Substitutions in a minibinder against a putative phosphoesterase

The target is a putative phosphoesterase from Bacteroidota.

Target sequence: MSSLSIQYCSDLHLEFPENEKFLKDKPIIPKANILILAGDIVPLKVMDKFNWFWDKLSEDFERVYWVPGNHEYYHGNLSKYNGRLSMKIRNNISLVNNFVVTENGVRLIFSTLWSRIKLENKWVIERRLNDFHLIKNGEYTFTSESYNRLHKKSLEFVTGELKKAKQNKVVVCSHHVPTFLNYPEKYKGDSINDAFATELFPLIEEYQPEAWIFGHHHWNHAPFTIGKTQMLTNQLGYVRNNEHEQFNASEFIKI

Starting binder: MIEVKPTKDGLKAIDEPYDLIAYIDAREDSPETIRRMLRYAGFTKEETEELVEAAERIAKILEEQ

This is the structural model for those sequences.
Amino acid sequence: MSSLSIQYCSDLHLEFPENEKFLKDKPIIPKANILILAGDIVPLKVMDKFNWFWDKLSEDFERVYWVPGNHEYYHGNLSKYNGRLSMKIRNNISLVNNFVVTENGVRLIFSTLWSRIKLENKWVIERRLNDFHLIKNGEYTFTSESYNRLHKKSLEFVTGELKKAKQNKVVVCSHHVPTFLNYPEKYKGDSINDAFATELFPLIEEYQPEAWIFGHHHWNHAPFTIGKTQMLTNQLGYVRNNEHEQFNASEFIKI
Amino acid sequence: MIEVKPTKDGLKAIDEPYDLIAYIDAREDSPETIRRMLRYAGFTKEETEELVEAAERIAKILEEQ
Repeated sequence: MSSLSIQYCSDLHLEFPENEKFLKDKPIIPKANILILAGDIVPLKVMDKFNWFWDKLSEDFERVYWVPGNHEYYHGNLSKYNGRLSMKIRNNISLVNNFVVTENGVRLIFSTLWSRIKLENKWVIERRLNDFHLIKNGEYTFTSESYNRLHKKSLEFVTGELKKAKQNKVVVCSHHVPTFLNYPEKYKGDSINDAFATELFPLIEEYQPEAWIFGHHHWNHAPFTIGKTQMLTNQLGYVRNNEHEQFNASEFIKI
Repeated sequence: MIEVKPTKDGLKAIDEPYDLIAYIDAREDSPETIRRMLRYAGFTKEETEELVEAAERIAKILEEQ
């Protein structure tokens, strides 16, 4: 029995004019009941400038789940979004983080996830990545230590929910990359990789969710598997840099 | 247009209309690292190559000191 169709995409970056134009010219084509947005859609501070997008998604899908990426917090303050997050954007669109829902008997686990920044890479990453220049955490600018605490809490949440879901089909959605398998060869060994991915192969192999959807590194590849788990990504990226050529406006799976 | 300001160890690039900022260490950041960082931040390919070249010039100046 077919139970659930899930469409997915990420890294739409509406705040870039080229990306907004691209999505107006070639909109997301609804092919499933549920749409999952795997982060870096638009900074929360300016999301209300894009009502055309939210209104269209609300009309086209029965349910939309928006997982925040790192760009959602740009020019904002992380302390306002502590813990489990479920915030209504439209009647059928929710911004969700460290949160779980059940749809047609399938458990959907949502977490930005983040990743773990090793001490030896702290200074390069904090200097190079805008996360550490454009995000506040309370009265302070975001640091790799705070970043790592978010990752630790996220990983504890995801692991706990995987353990609980013994009798359900499970789909996990993160923004950050959950494995270095099929990671771009040209980036192997790069000191900034800590800010993109964490190796969770043992976790995925042990619990075997049906699928794991992710984004963040702006590199699309064909689905691959870890055991039975489908590893899925569909990223728009920066249109100004031609990262969009492998993006699919109608990518979906059946669970 | 990118605004480029020298810093002690390299340069700072700003594209204010697109809200882009990048800090490049001319001595420690390889050209490949710089390209990845700038691409991920959202700078164009042309802007990226101009900044890589600027960082290389600064690195030569720092080596001569």

Every structure and binding outcome here is computed, with nothing measured in the lab.

1. In this model, Y40K/A41L appears to leave the binder worse at binding the target. In the starting design, binder Tyr40 on the first helix hydrogen-bonds to target Asn70 and His216 and rests against Leu129 and Phe196, while its neighbour Ala41 only grazes the target. The variant cannot be placed reliably, so its contacts are unknown and neither substitution can be blamed alone. The starting design remains the reference, the design that new substitutions are made on and compared with.

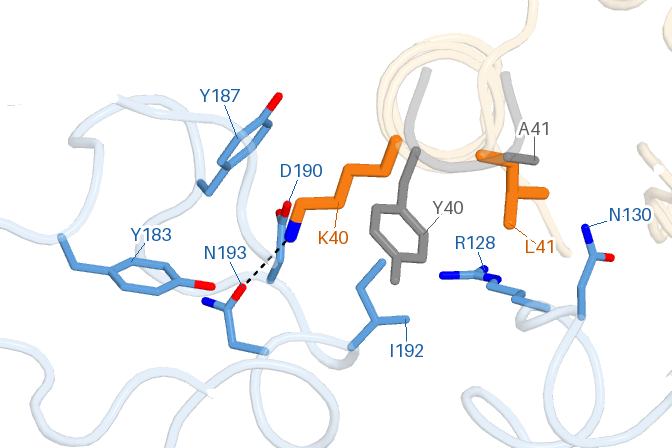
Y40K/A41L near target Arg128, Asn130 and Tyr187, with old side chains in gray, new ones in orange and target residues in blue. Only one of the repeated predictions is pictured each time, with dashes for its possible hydrogen bonds; the text counts only contacts that most of the models share.

2. Y40M/G42E probably leaves the binder holding the target far less tightly, going by the prediction. Methionine lacks the ring and hydroxyl of binder Tyr40, and glutamate may strain the loop where Gly42 makes a backbone hydrogen bond to target Arg240. No dependable bound structure emerges to check either idea, and both substitutions are dropped.

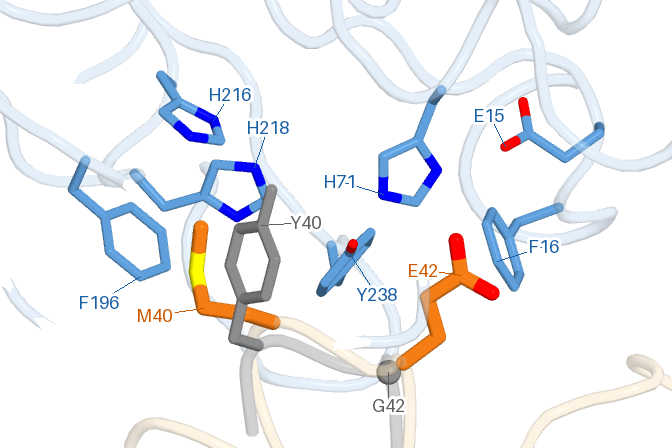
Y40M/G42E with target Phe16, Phe196, His216 and Tyr238.

3. Here I24F/R39E is examined, and predicted binding is diminished. Binder Ile24, on the third strand, has no lasting target contact, and Arg39, on the first helix, only brushes target Tyr238, Asn241 and Glu243. A glutamate might be repelled by Glu243, or the phenylalanine might disturb the binder's fold, but the variant's placement is too uncertain to tell. The reference stands.

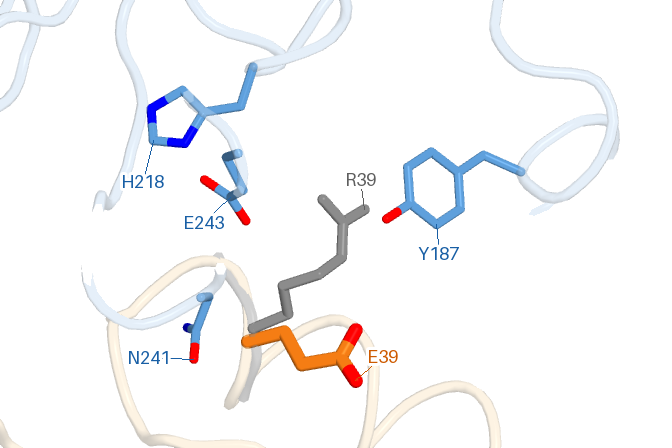
R39E with target Tyr187, Asn241 and Glu243.

4. In this model, R36H appears to leave the binder no better or worse at binding. Binder Arg36, on the first helix, hydrogen-bonds to target Tyr183 and Asn193, forms a salt bridge with Asp190 and lies against Tyr187, Ile192 and Phe196. Histidine keeps only a glancing contact with Asp190. A new salt bridge from binder Glu47 to target Arg240 may offset the loss. The substitution is not kept.

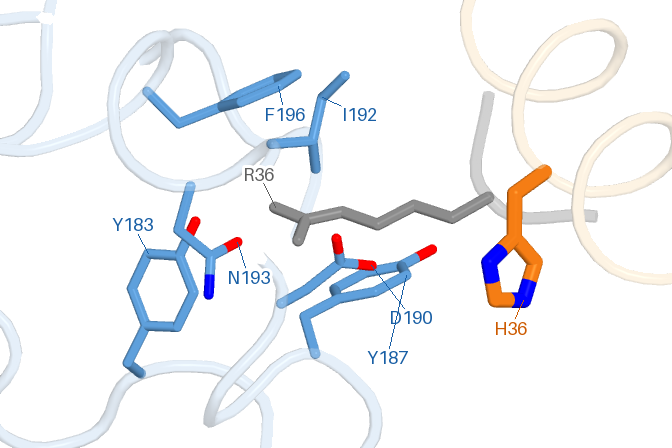
R36H with target Tyr183, Asp190 and Asn193.

5. I14L/Y40E is predicted to leave the binder gripping the target more tightly. Binder position 14, on the second strand, makes no consistent contact as either residue. Glu40 keeps the packing against target Phe196 and the backbone hydrogen bond to Tyr238, but gives up the tyrosine's contacts with Asn70, Leu129 and His216. These losses do not explain a gain, and either substitution could be responsible. The pair becomes part of the reference.

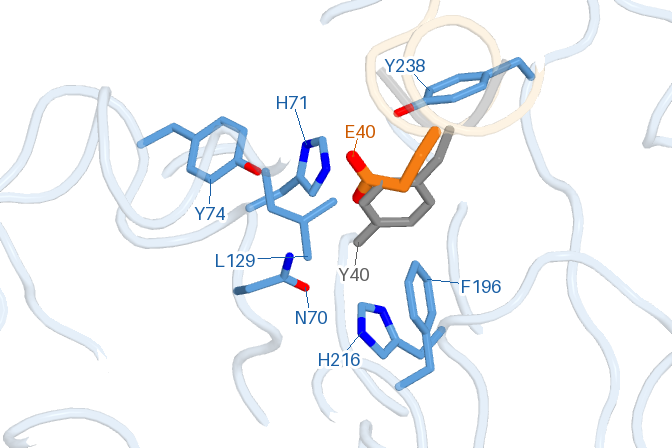
Y40E with target Asn70, Phe196, His216 and Tyr238.

6. This step examines E47G/E50A, and modelled binding is enhanced. Both binder positions lie on the second helix, without steady target contact before or after. Elsewhere, binder Tyr23 gains a backbone hydrogen bond to target Arg127. Removing two negative charges may let the binder settle differently, though that is only an inference. Both substitutions are carried forward.

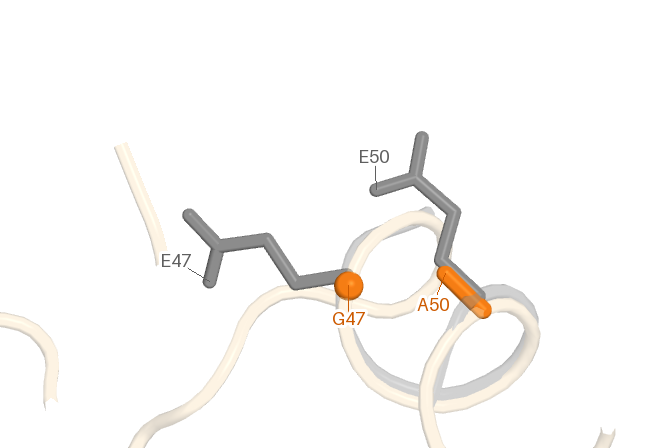
E47G/E50A, with no target residue near enough to draw.

7. In this model, D15F seems to make the binder worse at binding. Binder Asp15, on the second strand, has no regular partner on the target, and phenylalanine only just reaches target Arg240. Losing a negative charge near that arginine, with little packing in return, could be the cost. Asp15 stays.

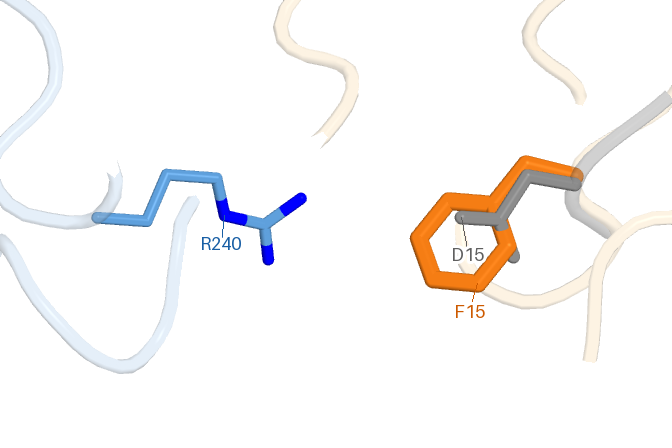
D15F with target Arg240.

8. R36P/E40D is expected to leave the binder attached far less tightly. Binder Pro36 still touches target Asp190 but loses the arginine's salt bridge and hydrogen bonds, whereas Asp40 keeps the contacts of Glu40. The backbone hydrogen bonds from binder Tyr23 to target Arg127 and binder Lys45 to target Asn241 also go. New links from binder Asp15 to target Arg240 and binder Tyr18 to target Glu18 do not compensate. Proline may distort the first helix, though it is not tested alone. Neither substitution is kept.

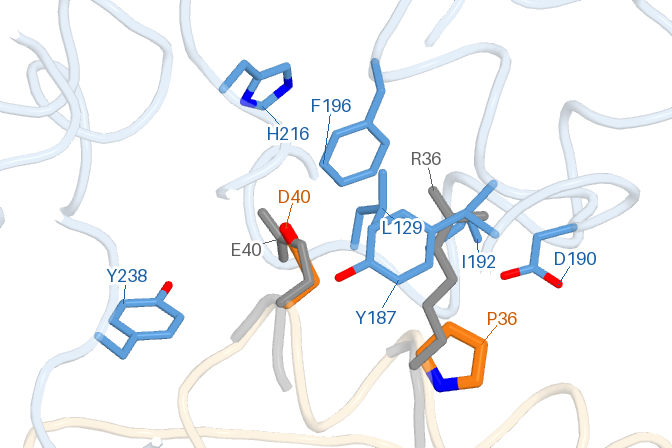
R36P/E40D with target Asp190, Phe196 and Tyr238.

9. Here the pair is E28D/M37H, and computed binding is greatly diminished. Binder Glu28, in a loop, skims target Arg127 and Arg128, and the shorter aspartate loses even that. On the first helix, His37 packs against target Arg128 as Met37 does and adds a hydrogen bond to its backbone, but binder Tyr23 loses its backbone bond to target Arg127. A polar ring may fit here less well than a flexible methionine, although the two effects cannot be separated. The reference is unchanged.

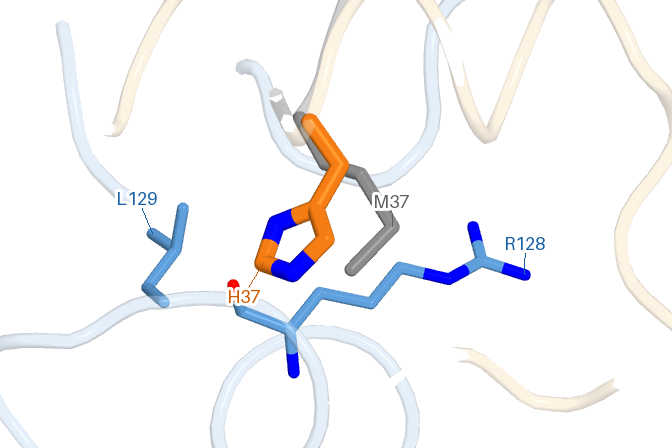
M37H with target Arg128 and Leu129.

10. In this model, T33Q appears to leave the binder better at binding the target. Binder Thr33, on the first helix, already leans on target Arg128. Glutamine preserves that packing and adds a hydrogen bond to the same residue, plausibly because its longer side chain brings an amide within reach. This single substitution can take the credit, and it joins the reference.

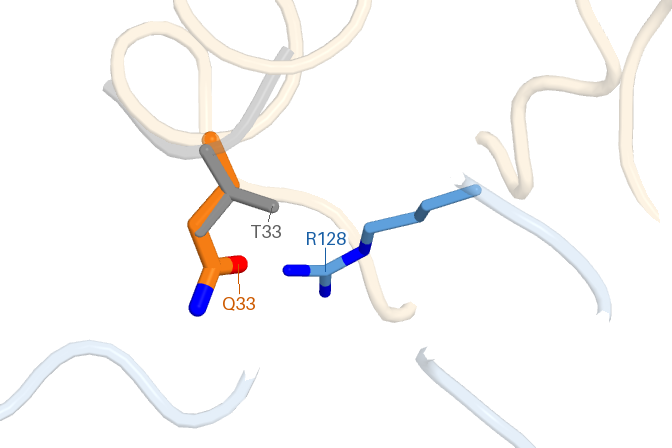
T33Q with target Arg128.

11. By the prediction, D25F/D29H probably leaves the binder bound far less tightly. Binder Asp29, in the loop before the first helix, forms salt bridges with target Arg127 and Arg128, while Asp25 on the third strand lightly touches Arg127. The variant has no trustworthy placement, but removing two acids beside two arginines is a likely cause. Both aspartates stay.

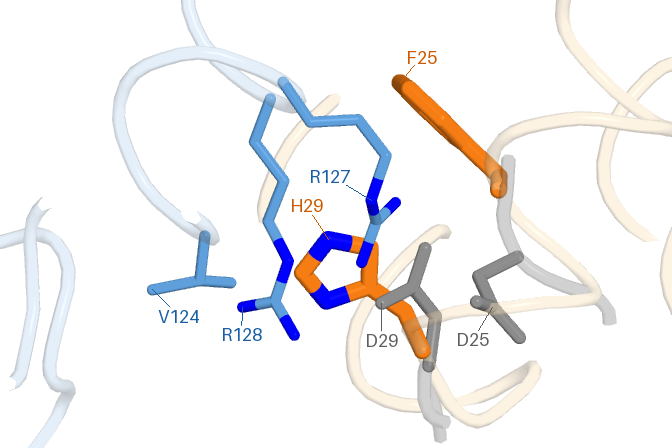
D25F/D29H laid onto the earlier design's pose, with target Val124, Arg127 and Arg128.

12. Y23R is examined next, and predicted binding is sharply diminished. Binder Tyr23, on the third strand, lies against target Arg127 and His133 and makes a backbone hydrogen bond to Arg127. Arginine would replace an aromatic surface with a positive charge beside another positive charge. Repulsion is plausible, though the variant cannot be positioned well enough to show it. Tyr23 is retained.

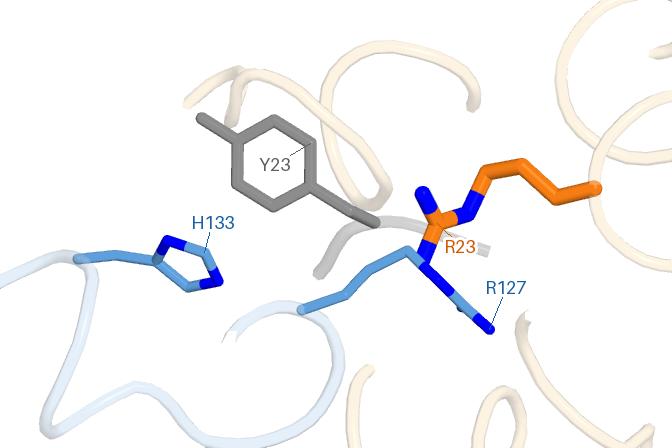
Y23R overlaid on the earlier design's pose, with target Arg127 and His133.

13. In this model, R39K seems to make the binder neither better nor worse at binding. In the reference, binder Arg39 now hydrogen-bonds to target Tyr187. Lysine instead packs against that tyrosine and forms a salt bridge with target Glu243, which looks like an even trade between two long, basic side chains. Arg39 stays.

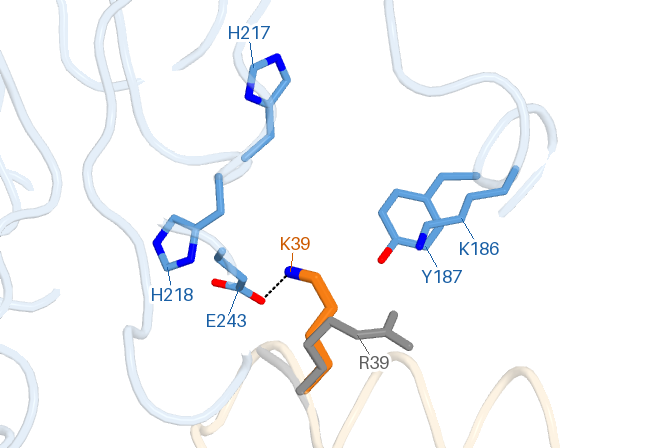
R39K with target Tyr187 and Glu243.

14. Y23D/M37Y is predicted to leave the binder holding on far less tightly. Binder Asp23 gains a salt bridge with target Arg127, but loses His133 and shifts its backbone hydrogen bond to Arg128. Binder Tyr37 reaches target Ile192 as well as Arg128, and binder Asp19 gains a hydrogen bond to target His75. Meanwhile, binder Asp29 loses its salt bridge to Arg127, and Gln33 lets go of Arg128. The disruption around the two target arginines seems to outweigh the additions, and the pair is dropped.

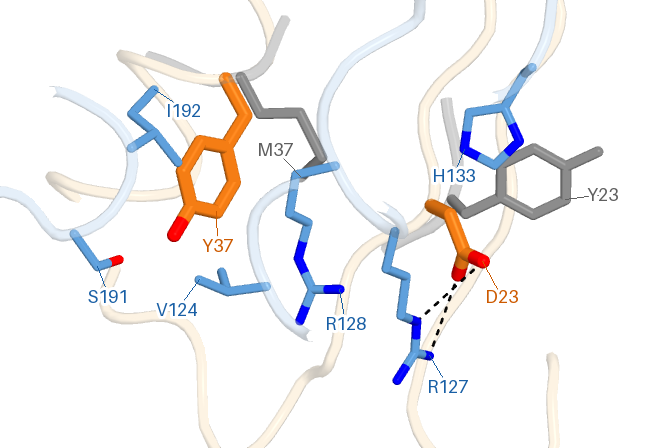
Y23D/M37Y with target Arg127, Arg128, His133 and Ile192.

15. Here T44D is examined, and modelled binding is essentially unaffected. Binder Thr44, in the loop between the helices, rests on target Arg240, whereas aspartate only grazes Arg240 and Asn241. Binder Tyr18 picks up packing against Arg240 while Lys45 loses its packing against Asn241, so these small changes may cancel. The reference keeps Thr44.

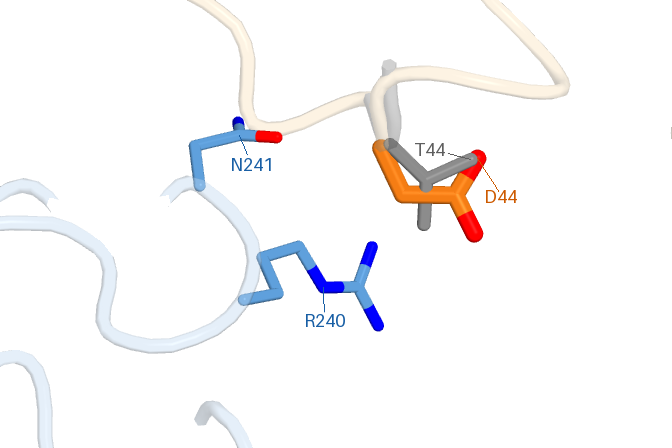
T44D with target Arg240 and Asn241.

16. In this model, E40W/F43Q appears to leave the binder far worse at binding. Binder Glu40 sits against target Phe196, and Phe43, in the following loop, makes a backbone hydrogen bond to target Asn241. Tryptophan may be too bulky, or losing the phenylalanine may loosen the loop. Without a credible bound arrangement, both remain guesses. Neither substitution is adopted.

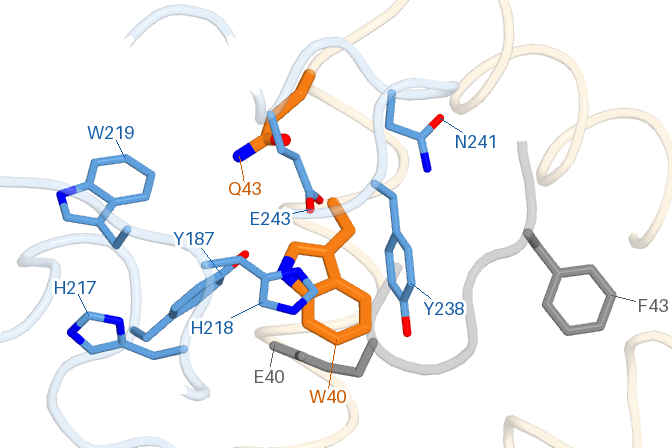
E40W/F43Q laid onto the earlier design's pose, with target Tyr187, Tyr238 and Asn241.

17. R36V is expected to leave the binder binding the target less tightly. Binder Val36 retains the packing against target Tyr187 and Ile192, but cannot supply the hydrogen bonds to Tyr183 and Asn193 or the salt bridge with Asp190. Binder Glu40 gains contact with target Leu129, and binder Lys45 stops packing against target Asn241. A small nonpolar side chain seems insufficient for this partly polar patch, and Arg36 stays.

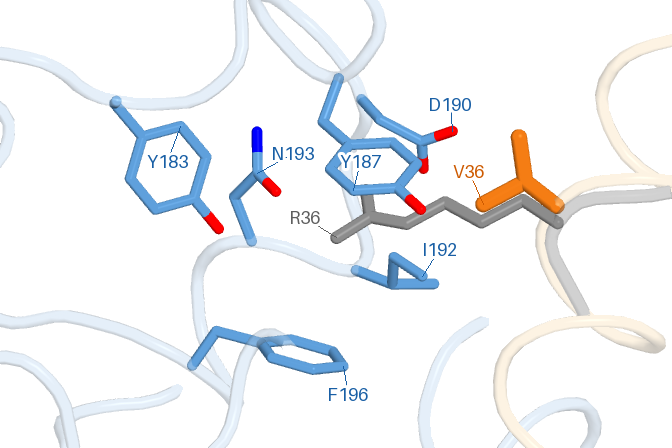
R36V with target Tyr183, Tyr187, Asp190, Ile192 and Asn193.

The best design overall is the reference reached in step 10. It carries I14L/T33Q/Y40E/E47G/E50A and is predicted to bind far better than the start, with a confidently modelled interface.

Final binder: MIEVKPTKDGLKALDEPYDLIAYIDAREDSPEQIRRMLREAGFTKEGTEALVEAAERIAKILEEQ

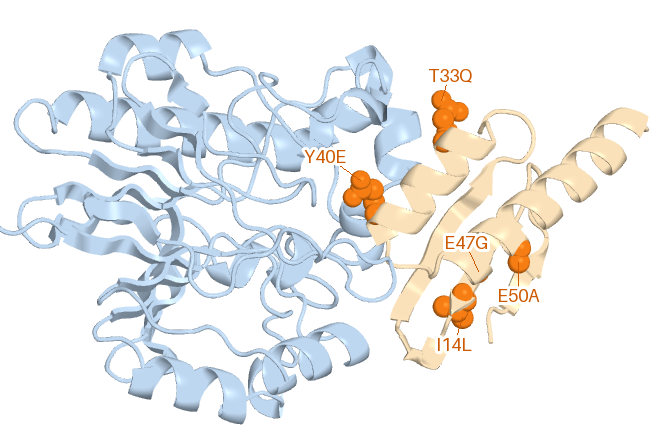
The whole final complex, with the target in pale blue, the binder in pale orange and the side chains that differ from the start as orange spheres.

The predictions favor a binder that surrounds target Arg127 and Arg128 with complementary side chains: an aromatic at position 23, an acid at 29, a hydrogen-bonding glutamine at 33 and a flexible methionine at 37. Single substitutions support the choices at 23 and 33, while the evidence for 29 and 37 comes from pairs. Facing target Tyr183, Asp190 and Asn193, binder position 36 does better with arginine than valine, although histidine is tolerated in the starting design. Position 39 accepts either arginine or lysine beside target Tyr187.

At binder position 40, against target Phe196, the favored design has glutamate, which arrives together with Leu14. It also has small, neutral residues at 47 and 50, which make no steady target contact. Backbone hydrogen bonds tie binder Ile21 to target Asn130, and binder Gly42, Phe43 and Lys45 to target Arg240 and Asn241, so the shape of these segments probably matters. Binder Tyr18, Asp19 and Leu20 add packing against target Pro17, His75 and Phe16, but are never varied.

The predictions argue against a positive charge at binder position 23, phenylalanine at 15, and removing the acids at 25 and 29 together. Proline at 36, a ring at 37, tryptophan at 40 and replacements for Gly42 or Phe43 also call for caution, though each is seen only alongside a second substitution.